The target is a bacterial IS200/IS605 family transposase, or possibly one domain of it.

Target sequence: MSQTLVSLLVHIVFSTKHREALITAEIEPSLYAYLGGIARTHQSRLLTAGGTANHVHLLISLSKTIALSDLLEKIKAGSSKWIKTQGTQFRAFHWQDGYGAFSIGASQIPALKTYIGRQKEHHVKKTFEEELIELLTKYGIEYNDKYLWD

Starting minibinder sequence: SEEEREFREGMAILLGQVQYLRLLREDPDSPRVERLGERFGDALFESGLFERLAELAERHGDRMEAEFRRVLRMFNEELVREYERSEERLQ

Computed backbone of the complex, before any changes:
Amino acid sequence: MSQTLVSLLVHIVFSTKHREALITAEIEPSLYAYLGGIARTHQSRLLTAGGTANHVHLLISLSKTIALSDLLEKIKAGSSKWIKTQGTQFRAFHWQDGYGAFSIGASQIPALKTYIGRQKEHHVKKTFEEELIELLTKYGIEYNDKYLWD
Amino acid sequence: SEEEREFREGMAILLGQVQYLRLLREDPDSPRVERLGERFGDALFESGLFERLAELAERHGDRMEAEFRRVLRMFNEELVREYERSEERLQ
């Protein structure tokens, strides 16, 4: 009978450890689907995913019952274990520590989905590092350059 | 052997997840979706099951390895189909 009605939308970004180009085009659809599976396990939804060989962007509808940091821990741990079984080229796969996360409104979804869907075009001339700094600036997040890339 | 039993139990879990994903696609309102999700859905993504199955398959020869790779491919394919159905992708 009663409902809890929430819209908790987060744009999340993180890279492979040391920005190593380990995410192949062949594994991308399965990787994104696996991240979606983990989110669903925790009552959350991966609305879209994209990225390049060294990083991912996730748009997640976050459950009211899990902390963002807990969900990302599960996403990173589970996907890292899974991807290592997909071929010997992934044996050394690791995600970076940490992530960027930016709350968004529902009206921003179409533009953000377009942005996430065009990641490879976006990064012809820009690095992930440049993109992350632009996002932090856009959202007014103070940061220490020394700790961003660990 | 004990490892052969362990492999069979792990494969049953993986096949159960394939069945769950297919049911989600074919009949998402089925009462069975909830039951199968409880049995198979959560354990797979958090357990290290894929690592263990890969290890067991490698130790026990080409037939077991081929079986693991076939079912893993089925799982990945069903997972992609479910994800794509539930998401709009922008190009």
């Amino acid at each position: 009978m009663s409902q809890t009605l929430v819209s908790l939308l987060v744009h999340i970004v993180f890279s492979t450890k040391h920005r190593e180009a380990l995410i192949t085009a062949e594994i991308e659809p399965s990787l994104y689907a696996y991240l979606g599976g983990i989110a669903r396990t925790h009552q959350s939804r991966l609305l879209t995913a994209g990225g390049t060989a060294n990083h991912v962007h996730l748009l997640i509808s976050l459950s009211k019952t899990i902390a963002l940091s807990d969900l990302l821990e599960k996403i990173k741990a589970g996907s890292s274990k899974w991807i290592k079984t997909q071929g010997t080229q992934f044996r050394a796969f690791h995600w970076q520590d940490g992530y960027g996360a930016f709350s968004i409104g529902a009206s921003q979804i179409p533009a953000l989905k377009t942005y996430i869907g065009r990641q490879k075009e976006h990064h012809v001339k820009k690095t992930f590092e440049e993109e992350l700094i632009e996002l932090l600036t856009k959202y007014g997040i103070e940061y220490n350059d020394k700790y961003l890339w660990d | 052997s004990e490892e052969e039993r362990e492999f069979r139990e792990g494969m049953a879990i993986l096949l159960g997840q394939v069945q769950y994903l297919r049911l989600l696609r074919e009949d998402p309102d089925s009462p069975r979706v909830e039951r199968l999700g409880e049995r198979f859905g959560d354990a797979l993504f958090e357990s290290g099951l894929f690592e263990r199955l890969a290890e067991l398959a490698e130790r026990h020869g080409d037939r077991m390895e081929a079986e693991f790779r076939r079912v893993l491919r089925m799982f990945n394919e069903e997972l992609v189909r479910e994800y794509e159905r539930s998401e709009e992708r922008l190009q």

All structures and outcomes here are computed predictions, and none has been measured in the lab.

Should Tyr83Ile + Glu87Phe go into the affinity-maturation round? Prediction: No; the pair seems to undermine binding severely compared with the starting design. On the binder's fourth helix, Tyr83 packs against the target's Ala33 and Leu46, while Glu87 hydrogen-bonds to its Thr48. Both replacements are purely hydrophobic, and phenylalanine cannot supply that bond. The variant has no reliable modelled placement, so the blame cannot be divided. The starting design remains the running best.

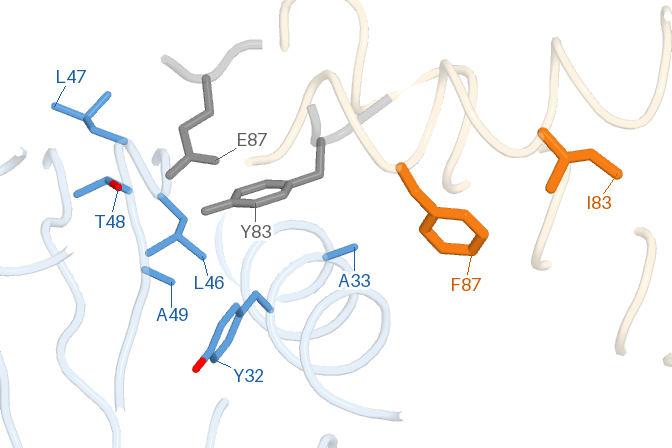
Tyr83Ile + Glu87Phe overlaid on the earlier pose near target Ala33, Leu46 and Thr48, with old side chains gray, new ones orange and target residues blue. Each close-up shows one of several predicted models, with close polar atoms joined by dashes; some don't hold up in repeat predictions, and the text doesn't count them.

Is Gly41His + Arg69Gln deleterious to binding of the target? Prediction: Yes, deleterious, and the pair is dropped. In the binder's second helix, Gly41 only grazes target Thr41, whereas histidine hydrogen-bonds to it and rests against target Arg40. In the fourth helix, Gln69 keeps arginine's hydrogen bond to the backbone of target Thr85. Binder Leu72 gains contact with that threonine, while binder Glu51 leaves target Lys81. These mixed changes do not clearly explain the decline.

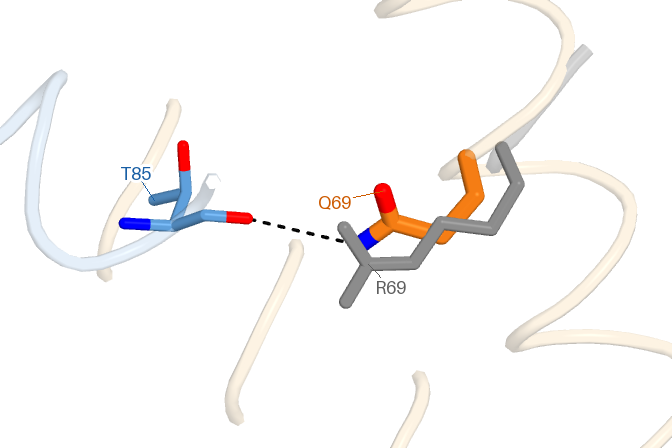
Arg69Gln beside target Thr85.

Can Asp42Asn + Val80Trp be regarded as beneficial for engagement of the target? Prediction: No, it is highly detrimental, so the running best stands. Binder position 42 makes no lasting contact with either side chain. Val80, on the fourth helix, sits against target Pro29 and Ser30, but tryptophan keeps only the proline. Its large ring may fit poorly here, although the accompanying mutation could contribute.

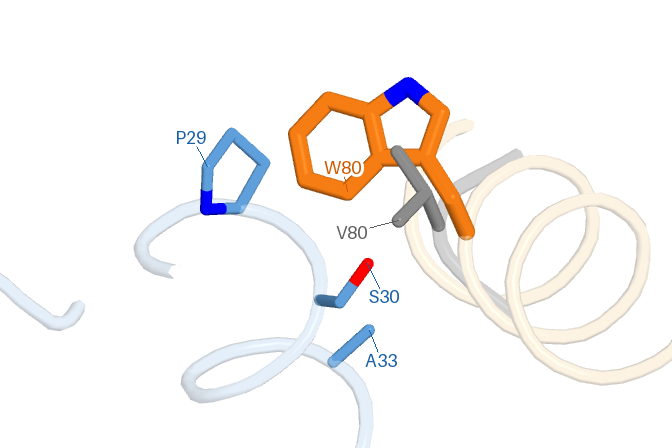
Val80Trp near target Pro29, Ser30 and Ala33.

Should Asp42Leu + Arg89Val go into the affinity-maturation round? Prediction: Optional; binding seems essentially unaffected. Leucine lets binder position 42, in the second helix, pack against target Thr41, which aspartate does not steadily reach. Position 89, near the binder's end, stays out of regular contact. The added packing brings no net gain in this pairing, and neither mutation is kept.

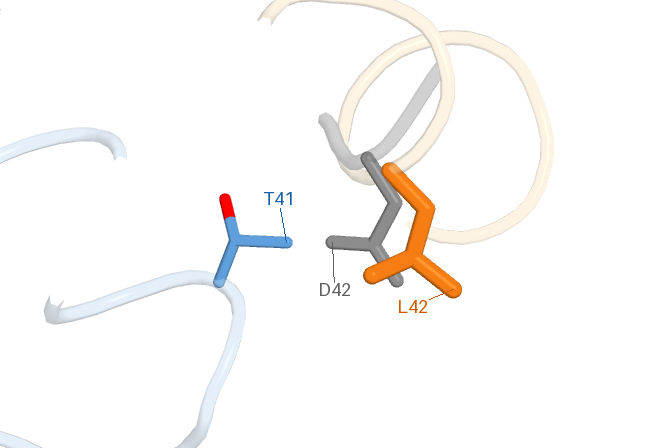
Asp42Leu next to target Thr41.

Is Leu21Phe + Arg69Leu deleterious to binding of the target? Prediction: Yes, it weakens binding and is set aside. Leu21, in the binder's first helix, brushes target Arg40, and phenylalanine loses even that. Leu69 has no side-chain donor to replace arginine's hydrogen bond to the target's Thr85 backbone, and the binder shifts. The lost bond may matter, but the Gln69 variant keeps it and also falls behind, so it is unlikely to be the whole story.

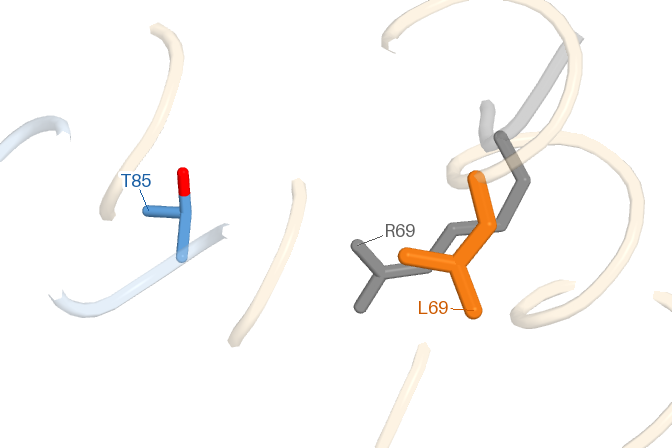
Arg69Leu alongside target Thr85.

Can Gln17Asn + Tyr83Lys be regarded as beneficial for engagement of the target? Prediction: Yes, it is beneficial, and this variant becomes the running best. Position 17, in the binder's first helix, has no stable contact before or after. Lys83 retains tyrosine's packing on target Ala33 but trades Leu46 for Tyr32, and binder Leu24 now meets target Arg40. Lysine's flexible carbon chain can lie along an aromatic ring while its charge stays in water, something isoleucine cannot offer. That is a plausible reason, though neither mutation is tested alone.

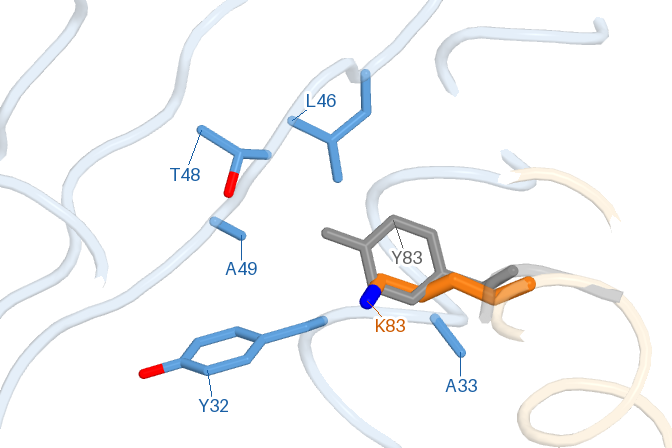
Tyr83Lys near target Tyr32, Ala33 and Leu46.

Should Phe45Thr + Phe75Ile go into the affinity-maturation round? Prediction: No; it seems to damage binding badly. Phe45, in a binder loop, covers target Tyr34, Gly37, Ile38 and Thr41, while Phe75 reaches the same tyrosine from the fourth helix. With both rings replaced by smaller, branched side chains, no dependable pose emerges. This largely nonpolar patch probably needs broad hydrophobic cover, and both phenylalanines stay.

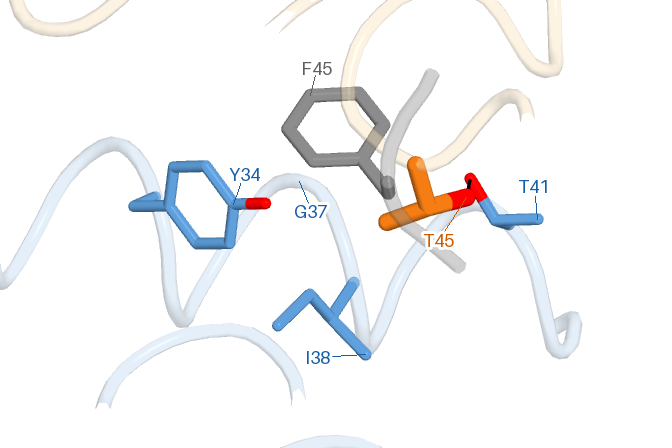
Phe45Thr with target Tyr34, Gly37, Ile38 and Thr41.

Is Ala54Ser + Leu72Gln deleterious to binding of the target? Prediction: Yes, deleterious, leaving the running best unchanged. Ser54, in the binder's third helix, packs on target Thr85 just as alanine does. Gln72, in the fourth, keeps leucine's packing on target Gln86 and adds a hydrogen bond to Thr85. However, binder Leu24 loses target Arg40, and binder Asn76 no longer packs on target Trp82. The new bond may not repay the wider rearrangement.

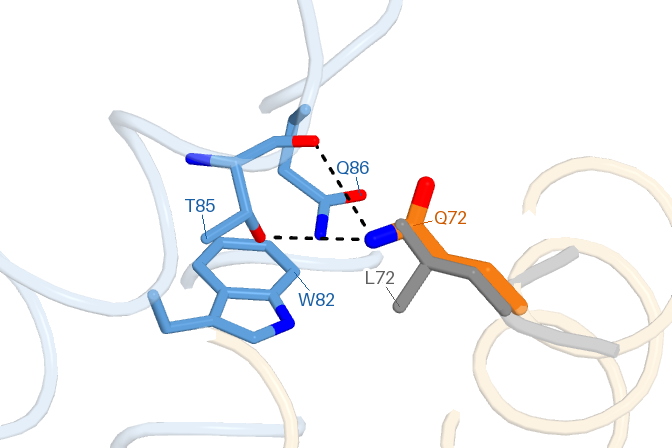
Leu72Gln near target Trp82, Thr85 and Gln86.

Can Gly41Tyr + Leu72Asn be regarded as beneficial for engagement of the target? Prediction: Yes, it is beneficial, and both mutations join the running best. Binder Tyr41 lays a side chain against target Arg40 where glycine has none, and Asn72 turns packing on target Gln86 into a hydrogen bond. Binder Tyr20 also bonds to that arginine, and binder Phe50 gains target Thr85. In exchange, binder Leu24, Phe75 and Asn76 lose their links to target Arg40, Tyr34 and Trp82, respectively.

Since the His41 and Gln72 variants both fall behind, simply reaching the arginine or adding polarity seems insufficient. Tyrosine's broader ring or asparagine's shorter reach may give a better fit.

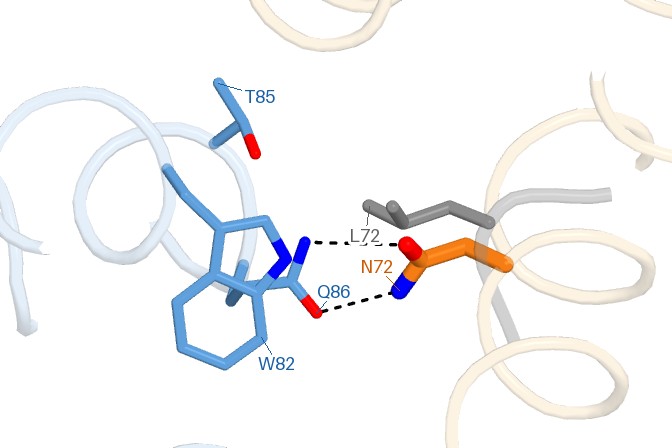
Leu72Asn beside target Trp82, Thr85 and Gln86.

Should Glu46Gln + Glu82Asp go into the affinity-maturation round? Prediction: No; it seems to undermine binding sharply and is discarded. Glu46, in the binder's loop, hydrogen-bonds to target His42, with target Lys74 nearby. Glu82, on the fourth helix, only skims target Arg40. The variant finds no convincing pose. Removing a negative charge near the lysine could be costly, as could introducing aspartate, which suits helices less well than glutamate.

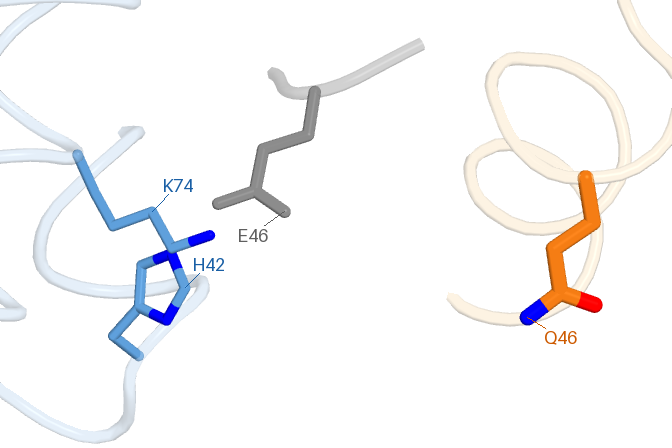
Glu46Gln superimposed on the earlier pose, with target His42 and Lys74.

Is Glu9Arg + Glu38Ala deleterious to binding of the target? Prediction: No; it is advantageous, and the variant takes over as the running best. These positions lie in the binder's first and second helices, and neither holds a contact with the target before or after. Contacts therefore do not explain the gain. A less negative binder surface or steadier helices are possibilities.

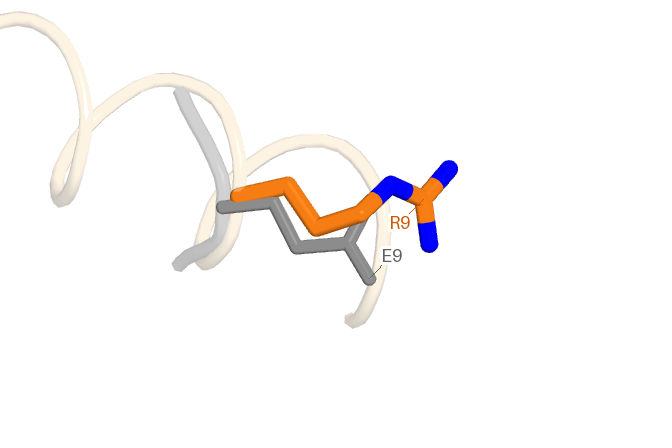
Glu9Arg, with no target residue close enough to be drawn.

Can Asp42Asn + Gln91Lys be regarded as beneficial for engagement of the target? Prediction: No, it is detrimental and is not carried forward. Binder position 42 grazes target Thr41 either way. At the binder's tip, Gln91 lightly touches target Lys113, whereas lysine does not stay in contact, perhaps because like charges repel. Binder Glu46 also loses its hydrogen bond to target His42, another possible cost.

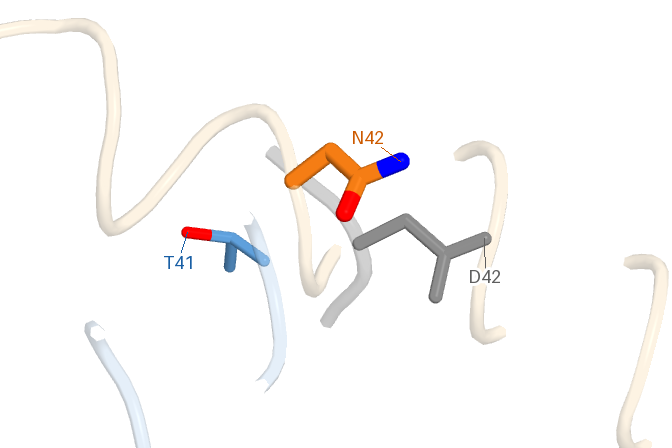
Asp42Asn next to target Thr41.

Should Glu87Arg + Gln91Glu go into the affinity-maturation round? Prediction: No; it seems to weaken binding greatly and is left out. Binder Glu87 now only brushes target Leu46, Leu47 and Thr48, and arginine loses that touch. Binder Glu91 forms no lasting pair with target Lys113 despite the opposite charge. The binder moves, breaking the salt bridge from its Glu58 to target Arg91. The damage may come mainly from this repositioning.

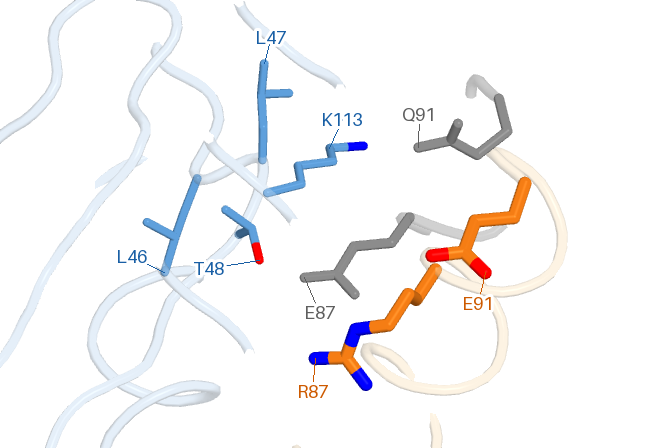
Glu87Arg + Gln91Glu near target Leu46, Leu47, Thr48 and Lys113.

Is Glu82Asp + Glu87Lys deleterious to binding of the target? Prediction: Yes, strongly deleterious, so neither mutation is kept. Binder Asp82 gains a salt bridge to target Arg40, but Lys87 leaves the target strand around Leu47 and the pose changes. Binder Phe50 loses target Thr85, and binder Glu58 again parts from target Arg91. Every variant replacing Glu87 fares far worse, suggesting that it matters more than its light contacts imply, though Asp82 is also a repeat suspect.

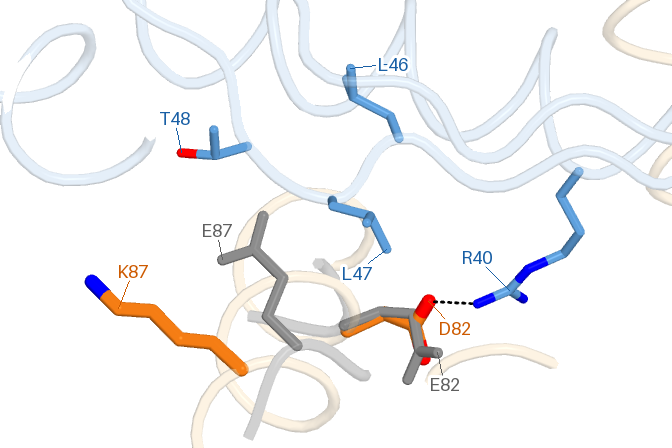
Glu82Asp + Glu87Lys with target Arg40, Leu46, Leu47 and Thr48.

Can Val80Ala + Leu90Ala be regarded as beneficial for engagement of the target? Prediction: No, it is very detrimental, and the running best holds. Binder Val80 packs on target Pro29 and Ala33, while alanine scarcely reaches the proline. At the end of the same helix, Leu90 gives up its packing on target Arg45. New backbone hydrogen bonds, from binder Ala90 to target Lys113 and binder Asn76 to target Ser30, apparently cannot compensate. Together with the tryptophan result, this points to a medium-sized side chain at position 80.

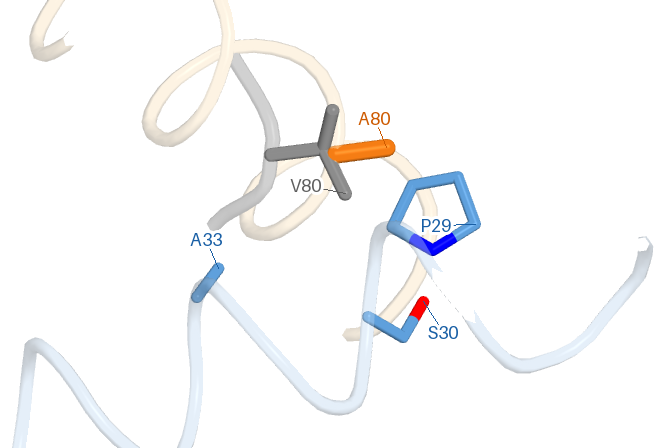
Val80Ala near target Pro29, Ser30 and Ala33.

Should Phe50Trp + Asn76Ser go into the affinity-maturation round? Prediction: No; it seems to erode binding heavily and is dropped. Phe50, in the binder's third helix, nestles against target Tyr34, Trp82 and Thr85. Tryptophan adds a hydrogen bond to the tyrosine but loses the threonine. Binder Asn76 packs on target Ser30 and hydrogen-bonds to Gln86, while the shorter serine manages only a faint touch on Ser30. The binder shifts, perhaps because one side chain is too large and the other too short.

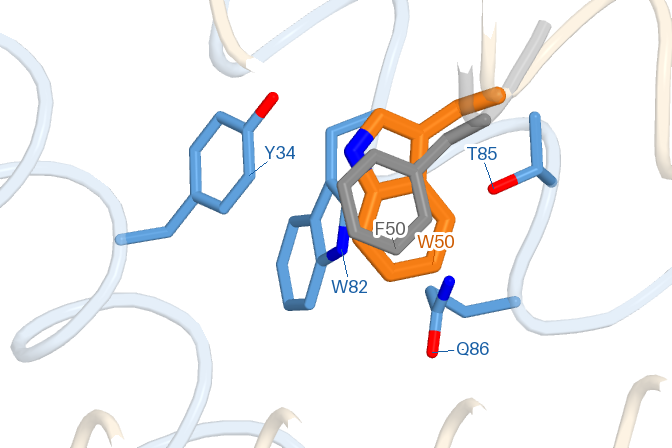
Phe50Trp among target Tyr34, Trp82, Thr85 and Gln86.

Is Phe50Leu + Glu51Tyr deleterious to binding of the target? Prediction: Yes, severely so, and the running best stays. Binder Leu50 keeps only target Tyr34, losing Trp82 and Thr85. Next door, Glu51 packs on target Lys81 and Thr85, whereas tyrosine meets Lys81 and Lys84 without a complementary charge. In the altered pose, binder Phe68 picks up target Thr85, but binder Glu46 and Asn72 lose their hydrogen bonds to target His42 and Gln86. Phenylalanine appears to fit position 50 better than either alternative.

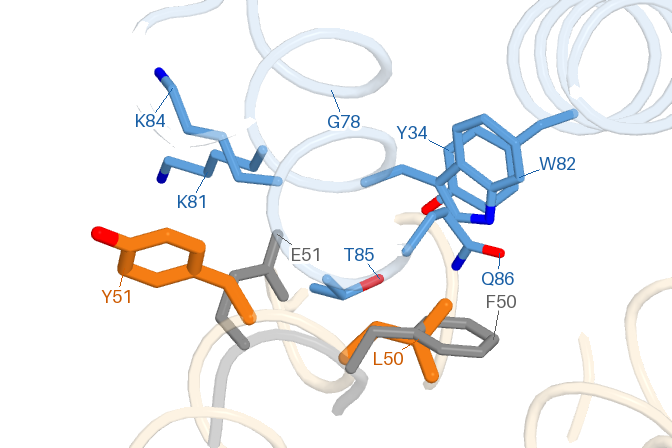
Phe50Leu + Glu51Tyr near target Tyr34, Lys81, Trp82, Lys84 and Thr85.

Can Glu51Ala + Leu90Val be regarded as beneficial for engagement of the target? Prediction: No, it is markedly detrimental and is not adopted. Binder Ala51 loses target Lys81 and only grazes Thr85, while binder Val90 falls short of leucine's packing on target Arg45. Both positions probably need enough reach to lie along the long side chains opposite them, although their separate effects are unknown.

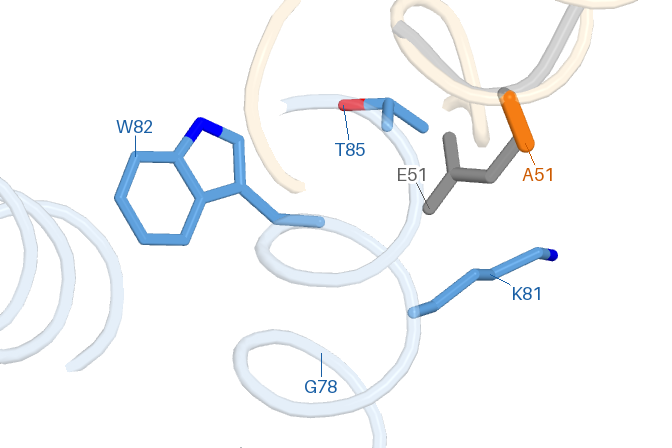
Glu51Ala near target Lys81, Trp82 and Thr85.

The best design overall carries Glu9Arg + Gln17Asn + Glu38Ala + Gly41Tyr + Leu72Asn + Tyr83Lys. It is predicted to bind far better than the starting design, with a confidently modelled interface.

Final sequence: SEEEREFRRGMAILLGNVQYLRLLREDPDSPRVERLGARFYDALFESGLFERLAELAERHGDRMEAEFRRVNRMFNEELVREKERSEERLQ

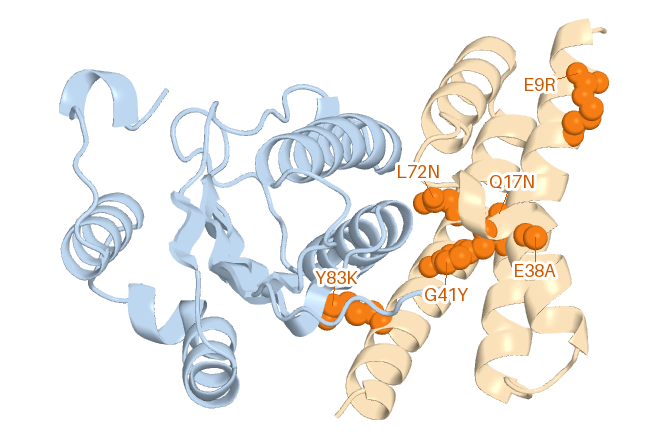
The whole final complex, with the target pale blue, the binder pale orange and side chains that differ from the start shown as orange spheres.

For this target, the predictions favor an aromatic center: binder Phe45 over target Tyr34, Gly37 and Ile38, and binder Phe50 against target Tyr34, Trp82 and Thr85. Medium-sized hydrophobic side chains extend it, with binder Leu79 and Val80 covering the target's Pro29, Ala33 and Tyr34. Binder Ala54 supplies a small contact on target Thr85.

Around that center, the modelled interface uses short amides at binder positions 72 and 76 to bond with target Gln86. Binder Glu46 pairs with target His42 and Lys74, and binder Glu58 with target Arg91. Side chains with some reach complete the rim: binder Tyr41 on target Arg40, Glu51 on target Lys81, Lys83 on target Tyr32, and Leu90 on target Arg45.

Because every mutation comes paired with another, these preferences remain inferences. The predictions argue against resizing binder positions 50 and 80, shrinking 45, 51 or 90, neutralizing Glu46, and replacing Arg69, Glu82 or Glu87. Above all, they favor keeping the existing packing and pose over gaining a hydrogen bond or salt bridge at their expense.